Substitutions in a nanobody designed against TusA

The target was the sulfurtransferase TusA from Hyphomicrobiales.

Target sequence: MTDETALDLDLSGLKCPLPVLRTAKALRGLPEGARLRVSCTDPMAAIDIPNLVRETGDRLDATERDGPLLRFTIRRGGAGPDPAG

Starting nanobody, numbered sequentially rather than by an antibody scheme: QVQLQESGGGLVQPGGSLTLSCAASGYTDNIFLDGWFRQAPGKENEGVAAIFVKDGYATYADSVKGRFTISRDNAKDTVYLRMNSLKPEDTAIYYCASIASSRRSGGPYMYWGQGTQVTVSS

The two are predicted to dock like this:
Amino acid sequence: MTDETALDLDLSGLKCPLPVLRTAKALRGLPEGARLRVSCTDPMAAIDIPNLVRETGDRLDATERDGPLLRFTIRRGGAGPDPAG
Amino acid sequence: QVQLQESGGGLVQPGGSLTLSCAASGYTDNIFLDGWFRQAPGKENEGVAAIFVKDGYATYADSVKGRFTISRDNAKDTVYLRMNSLKPEDTAIYYCASIASSRRSGGPYMYWGQGTQVTVSS
């Protein structure tokens, strides 16, 4: 494995404010450049997680929705261009 | 350049209604959802409502359920927040936000408006 640090965080079933608090805690524990993938089922997470990422200065790379499941891909360390691939 | 511009704020009596608009310009076609936040004096920013662009599914904070309605005109890239039965605790600066559905060169975007004041007072 030569990929960057990546963490999957499953927050399904959790309600406001827990998805935001847990995501913030996970981000603080990650080195710059790491990826965090968060899964949630609280639909308010769809606006609250992107707002958290804006406030921390990290980078939101992707958002996905499949029925009740929401997934966010976040990169620790947000400034500047960052190729997706 | 993407810009979001809120309008429709103002002074209203308790029990009154307002409709906020957020007009977007400069978009490409890749918006995941639009939403509204509000910030009252001395309080943290809170999410109010969001609408998923693809299917129009709307969700609300518990404090506004049954009183506020979010909607989107996809042809005009404009999102609305109809606020009924307004209470003094709804007093805040209201911000619209848009979240892109995927990352492109230069990264995914969350776009944020400059805010419009809503004051509920007799």

All structures and binding effects described here were predicted by computation, not measured.

The first variant, Phe32Ser + Ile99Leu + Ser101Pro in the nanobody, scored far below the starting design. In CDR1, Phe32 had rested against target Thr63, Glu64 and Arg65, whereas the small serine held no lasting contact. In CDR3, Leu99 gave up isoleucine's contact with target Pro50, and Pro101 lost a faint one with target Thr63. The pose shifted, and no single substitution could be blamed. The start remained the working design.

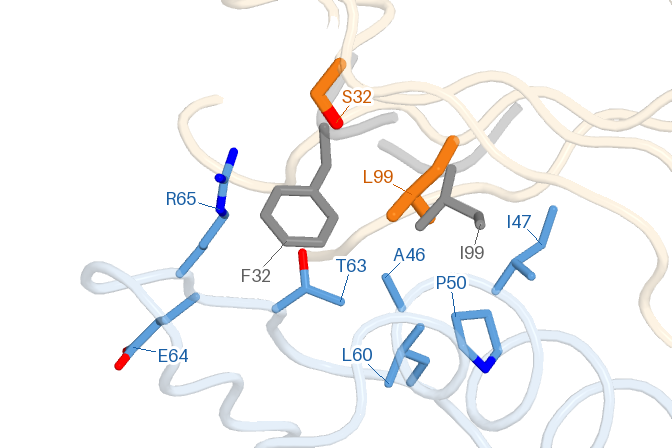
Ile99Leu and Phe32Ser near target Pro50, Thr63 and Arg65, with old side chains gray, new ones orange and target residues blue. Here and below, any dashes link polar atoms that lie close in one sampled model; the text counts only contacts that most of the models share.

Ala50Trp + Arg103Asn + Met110Glu was predicted to be strongly deleterious. No reliable pose emerged, so only the old contacts offered clues. Ala50 had sat against target Ile47, Arg103 had formed a salt bridge with target Asp61, and Met110 had covered target Pro50 and Asn51. Added bulk, a lost charge pair or an acid on a partly nonpolar surface could each have contributed.

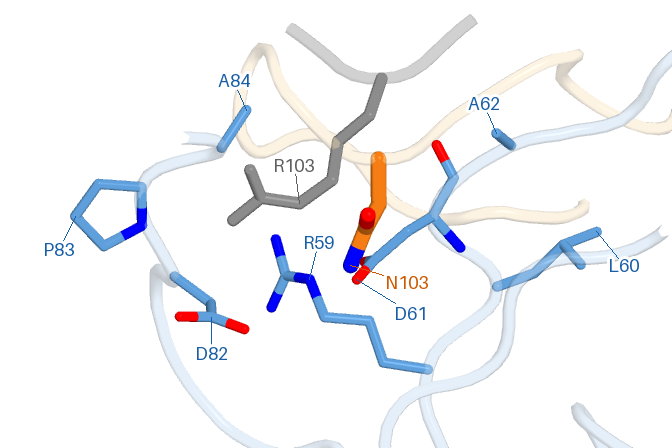
Arg103Asn laid onto the earlier pose, near target Arg59 and Asp61.

Asp34Met + Ile99Leu + Ser102Thr was expected to help binding and became the working design. This time Leu99 kept the contact with target Pro50 and also reached target Thr63, while neither Met34 nor Thr102 steadily touched the target. A better nonpolar fit at position 99 was plausible, but its share of the gain was not isolated.

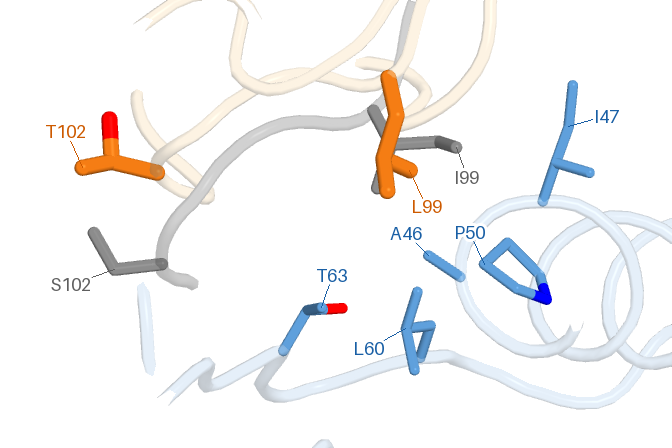
Ile99Leu and Ser102Thr, with target Pro50, Leu60 and Thr63.

For Leu33Phe + Leu99Glu + Arg104Met, the predicted effect was strongly negative, and the nanobody could not be placed with confidence. Leu33 had contacted target Ala46, and Leu99 target Pro50 and Thr63, whereas Arg104 had no regular partner. Enlarging one leucine and charging the other therefore seemed the likelier causes.

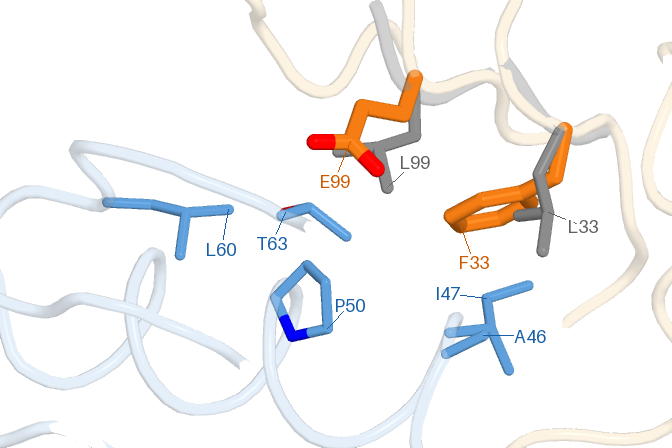
Leu99Glu and Leu33Phe laid onto the earlier pose, near target Ala46, Pro50 and Thr63.

Tyr109Val scored far below the working design. The CDR3 tyrosine had lain against target Pro50, Val53 and Leu60 and hydrogen-bonded to the target backbone at Pro50 and Arg54. Valine has neither the reach nor the hydroxyl for this, which probably explained why the model found no dependable pose.

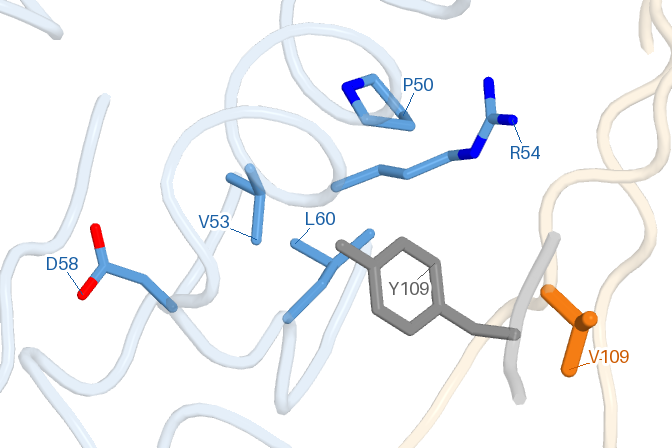
Tyr109Val beside target Pro50, Val53, Arg54 and Leu60.

Leu33Val + Phe52Met + Arg104Lys was predicted to diminish binding greatly, and its pose was uncertain. Leu33 and the CDR2 residue Phe52 had both met target Ala46, with the ring also touching target Arg65 and Leu70. Shortening one and making the other flexible may have loosened this shared patch, although their effects could not be separated.

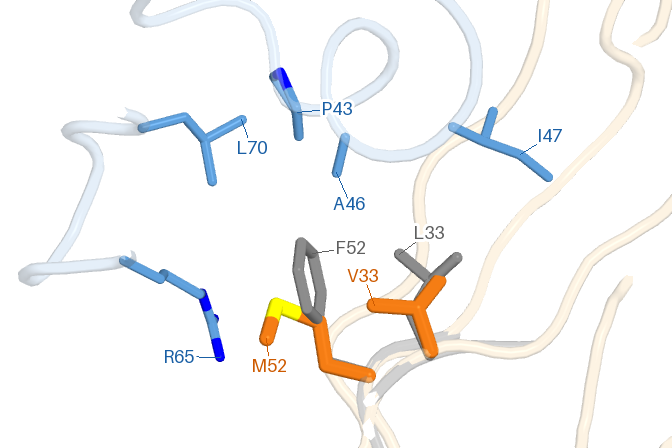
Phe52Met and Leu33Val laid onto the earlier pose, near target Ala46, Arg65 and Leu70.

On its own, Leu99Glu was expected to hurt badly. Glutamate still touched target Pro50 and even hydrogen-bonded to target Thr63, but the pose shifted. Despite some new contacts elsewhere, binder Phe32, Phe52 and Arg103 lost their packing with target Arg65, Leu70 and Asp61, respectively. A hydrogen bond presumably could not repay the cost of stripping water from a carboxylate here.

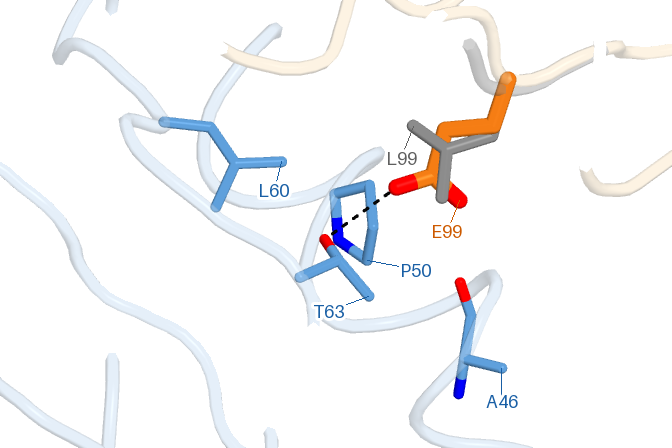
Leu99Glu among target Ala46, Pro50, Leu60 and Thr63.

The predicted effect of Phe52Leu was large and negative, with no trustworthy pose. Since leucine is also hydrophobic, that property alone seemed insufficient. The surface formed by target Ala46, Arg65 and Leu70 apparently suited the broad, flat ring of phenylalanine.

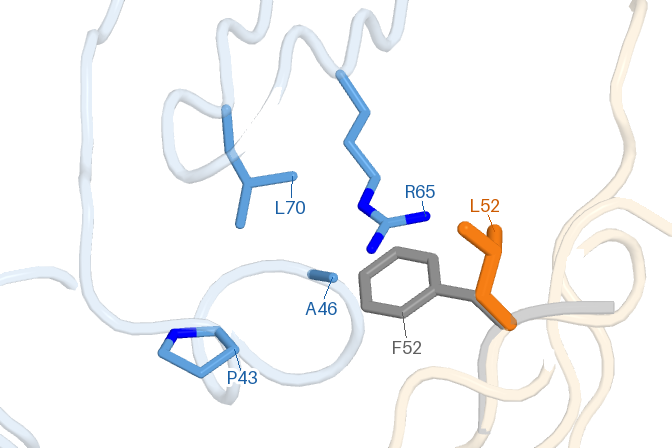
Phe52Leu laid onto the earlier pose, near target Ala46, Arg65 and Leu70.

Pro108Leu was predicted to boost binding and was carried forward. Pro108 had made no steady contact in the working design, whereas leucine nestled against target Leu60, Ala62 and Thr63 and formed a backbone-to-backbone hydrogen bond with that Leu60. Proline lacks an amide hydrogen, so replacing it may have let CDR3 pair with this target strand while adding nonpolar surface. The pose also shifted, bringing binder Ser105 into a hydrogen bond with target Arg59 and parting binder Phe32 from target Arg65, among other changes.

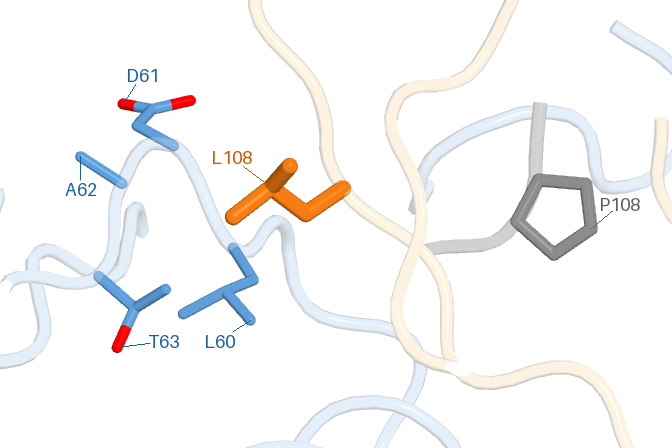
Pro108Leu beside target Leu60, Ala62 and Thr63, with the old binder laid onto the new pose.

Phe32Ser + Ser101Pro + Arg104Ser scored above the working design and replaced it. Binder positions 32 and 101 had no lasting contacts before or after. Arg104 gave up a salt bridge with target Asp82 and a backbone hydrogen bond with target Gly85, leaving a serine that only grazed that aspartate. These contacts did not explain the gain. Phe32Ser and Ser101Pro had also been in the poorly scoring first variant, but Phe32 had since lost its contacts, perhaps making it dispensable.

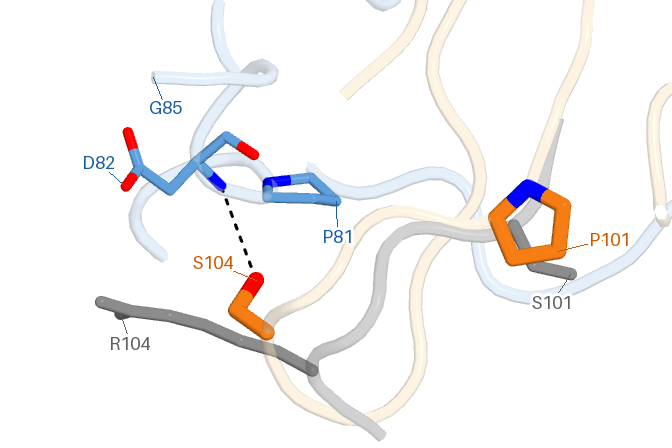
Arg104Ser and Ser101Pro, with target Pro81, Asp82 and Gly85.

Phe52Gln was predicted to be highly deleterious. Glutamine stayed against target Arg65 and added a hydrogen bond to it, but lost the ring's contact with target Ala46, while binder Thr59 came away from target Met44. As with leucine, the result suggested that aromatic shape mattered, and a polar bond did not make up for it.

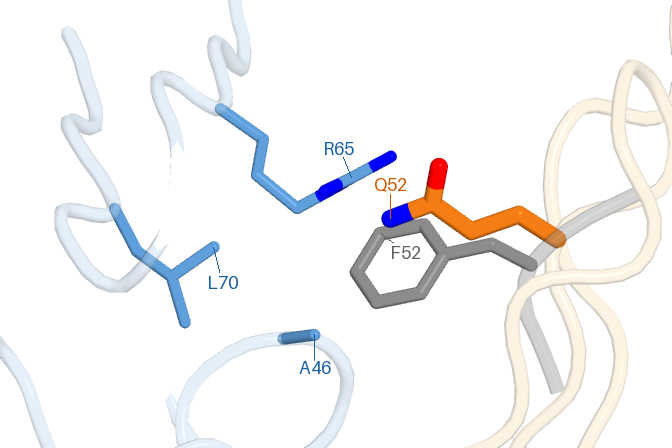
Phe52Gln beside target Ala46, Arg65 and Leu70.

Phe52Leu + Leu99Arg + Tyr109Leu scored far below the working design and gave no credible pose. It removed the ring facing target Ala46 and Arg65, put a charge where leucine had met target Pro50, and removed the tyrosine now lying against target Arg54 and Pro83. Each position had already been sensitive to a single substitution, so all could have contributed.

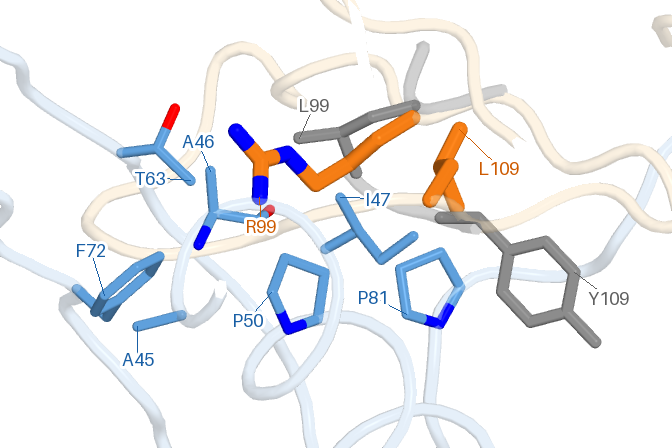
Leu99Arg and Tyr109Leu laid onto the earlier pose, near target Ala46, Pro50 and Pro81.

With Leu99Lys, binding was predicted to diminish sharply. Lysine left target Pro50 and only brushed target Glu55. As the pose moved, binder Leu33 lost target Ile47, and binder Leu108 lost both its hydrogen bond and its packing with target Leu60. Together with glutamate, this suggested that the site disfavored charge of either sign.

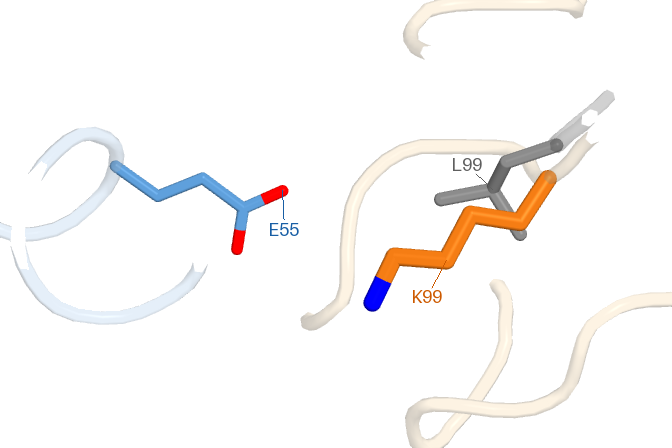
Leu99Lys near target Glu55, with the old binder laid onto the new pose.

Thr102Arg was predicted to be roughly neutral and was not kept. Threonine's contact with target Pro81 gave way to glancing ones with target Asp58, Gly80 and Asp82, and binder Tyr109 gained a contact with that Asp82. The target's tail may have been flexible enough to accommodate either side chain.

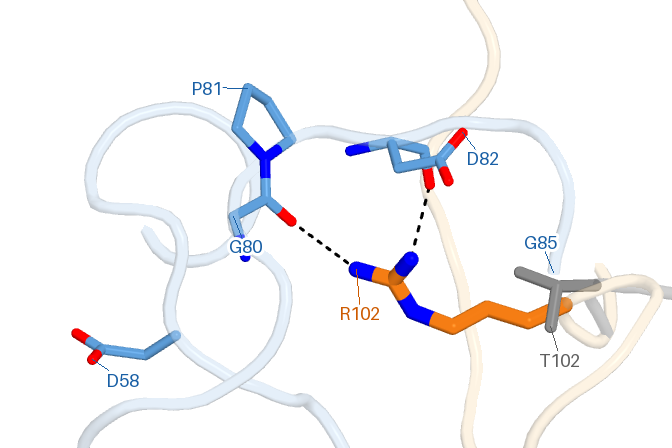
Thr102Arg near target Asp58, Gly80, Pro81 and Asp82.

Gly107Val + Leu108Gln + Met110Ser had a strongly negative predicted effect. Val107, like glycine, made only marginal contact. Gln108 still touched target Leu60 and Thr63 but lost target Ala62 and the backbone hydrogen bond. Ser110 merely skimmed target Ile47, Pro50, Asn51 and Arg54, all of which Met110 had engaged, and the pose shifted. Less nonpolar surface at positions 108 and 110 was a likely cause, though neither substitution was tested alone.

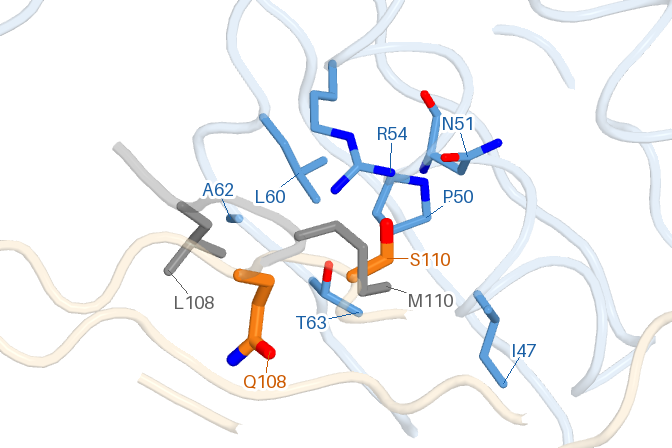
Met110Ser and Leu108Gln, with target Ile47, Pro50, Asn51, Leu60 and Thr63.

Leu33Tyr + Asp55Gln + Thr102Tyr was expected to hurt severely, and no convincing pose was found. Tyrosine may have been too large where Leu33 had fitted against target Ala46 and Ile47, and neutral glutamine could not keep Asp55's salt bridge with target Arg65. Replacing Thr102, beside target Pro81, seemed less suspect because arginine had been tolerated there, but the cause remained unresolved.

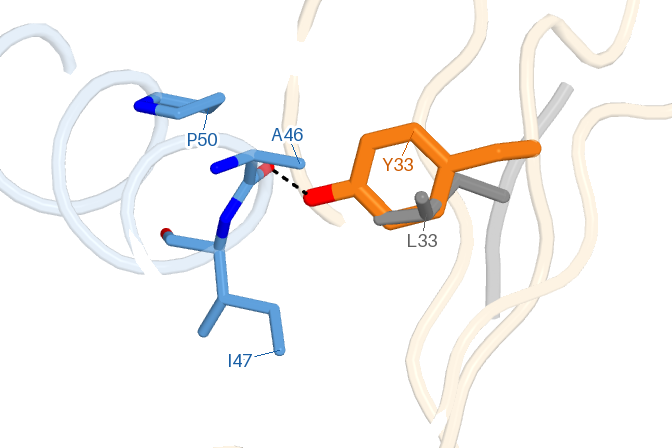
Leu33Tyr beside target Ala46, Ile47 and Pro50.

The best design overall carried Phe32Ser + Asp34Met + Ile99Leu + Ser101Pro + Ser102Thr + Arg104Ser + Pro108Leu. It scored far above the start, and its interface was predicted with confidence.

Final sequence: QVQLQESGGGLVQPGGSLTLSCAASGYTDNISLMGWFRQAPGKENEGVAAIFVKDGYATYADSVKGRFTISRDNAKDTVYLRMNSLKPEDTAIYYCASLAPTRSSGGLYMYWGQGTQVTVSS

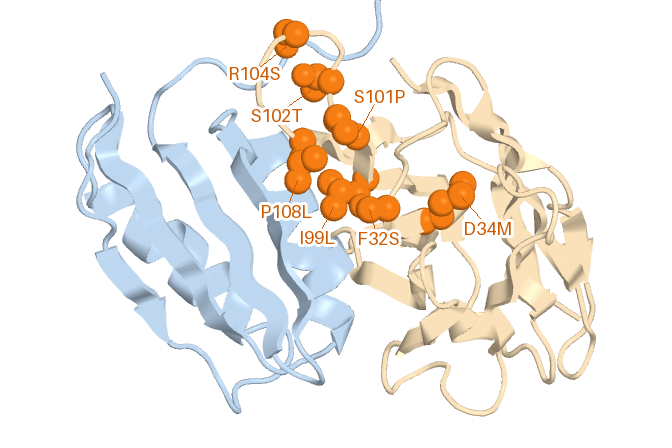
The whole final complex, with the target pale blue, the binder pale orange and side chains that differ from the start as orange spheres.

The predictions favored a binder that covered the target's helical surface at Ala46, Ile47 and Pro50 with nonpolar side chains and also engaged the target strand from Leu60 to Thr63. Single substitutions gave the firmest guidance for the binder: an aromatic ring at 52, an uncharged aliphatic residue such as leucine at 99, leucine with its backbone hydrogen bond at 108, and tyrosine rather than a short branched side chain at 109.

Support for binder Leu33, a small Ala50, an acidic Asp55 and a long, nonpolar Met110 was weaker, resting on contacts and combined substitutions. Binder Phe37, Thr59 and Trp112 added packing, and Asp62 formed a salt bridge with target Lys15, but none was varied. Binder positions 102 and 104, near the target's tail, appeared more forgiving. Above all, the predictions argued against charge at 99, removing the rings at 52 or 109, and trading well-fitted nonpolar contact for an isolated side-chain hydrogen bond.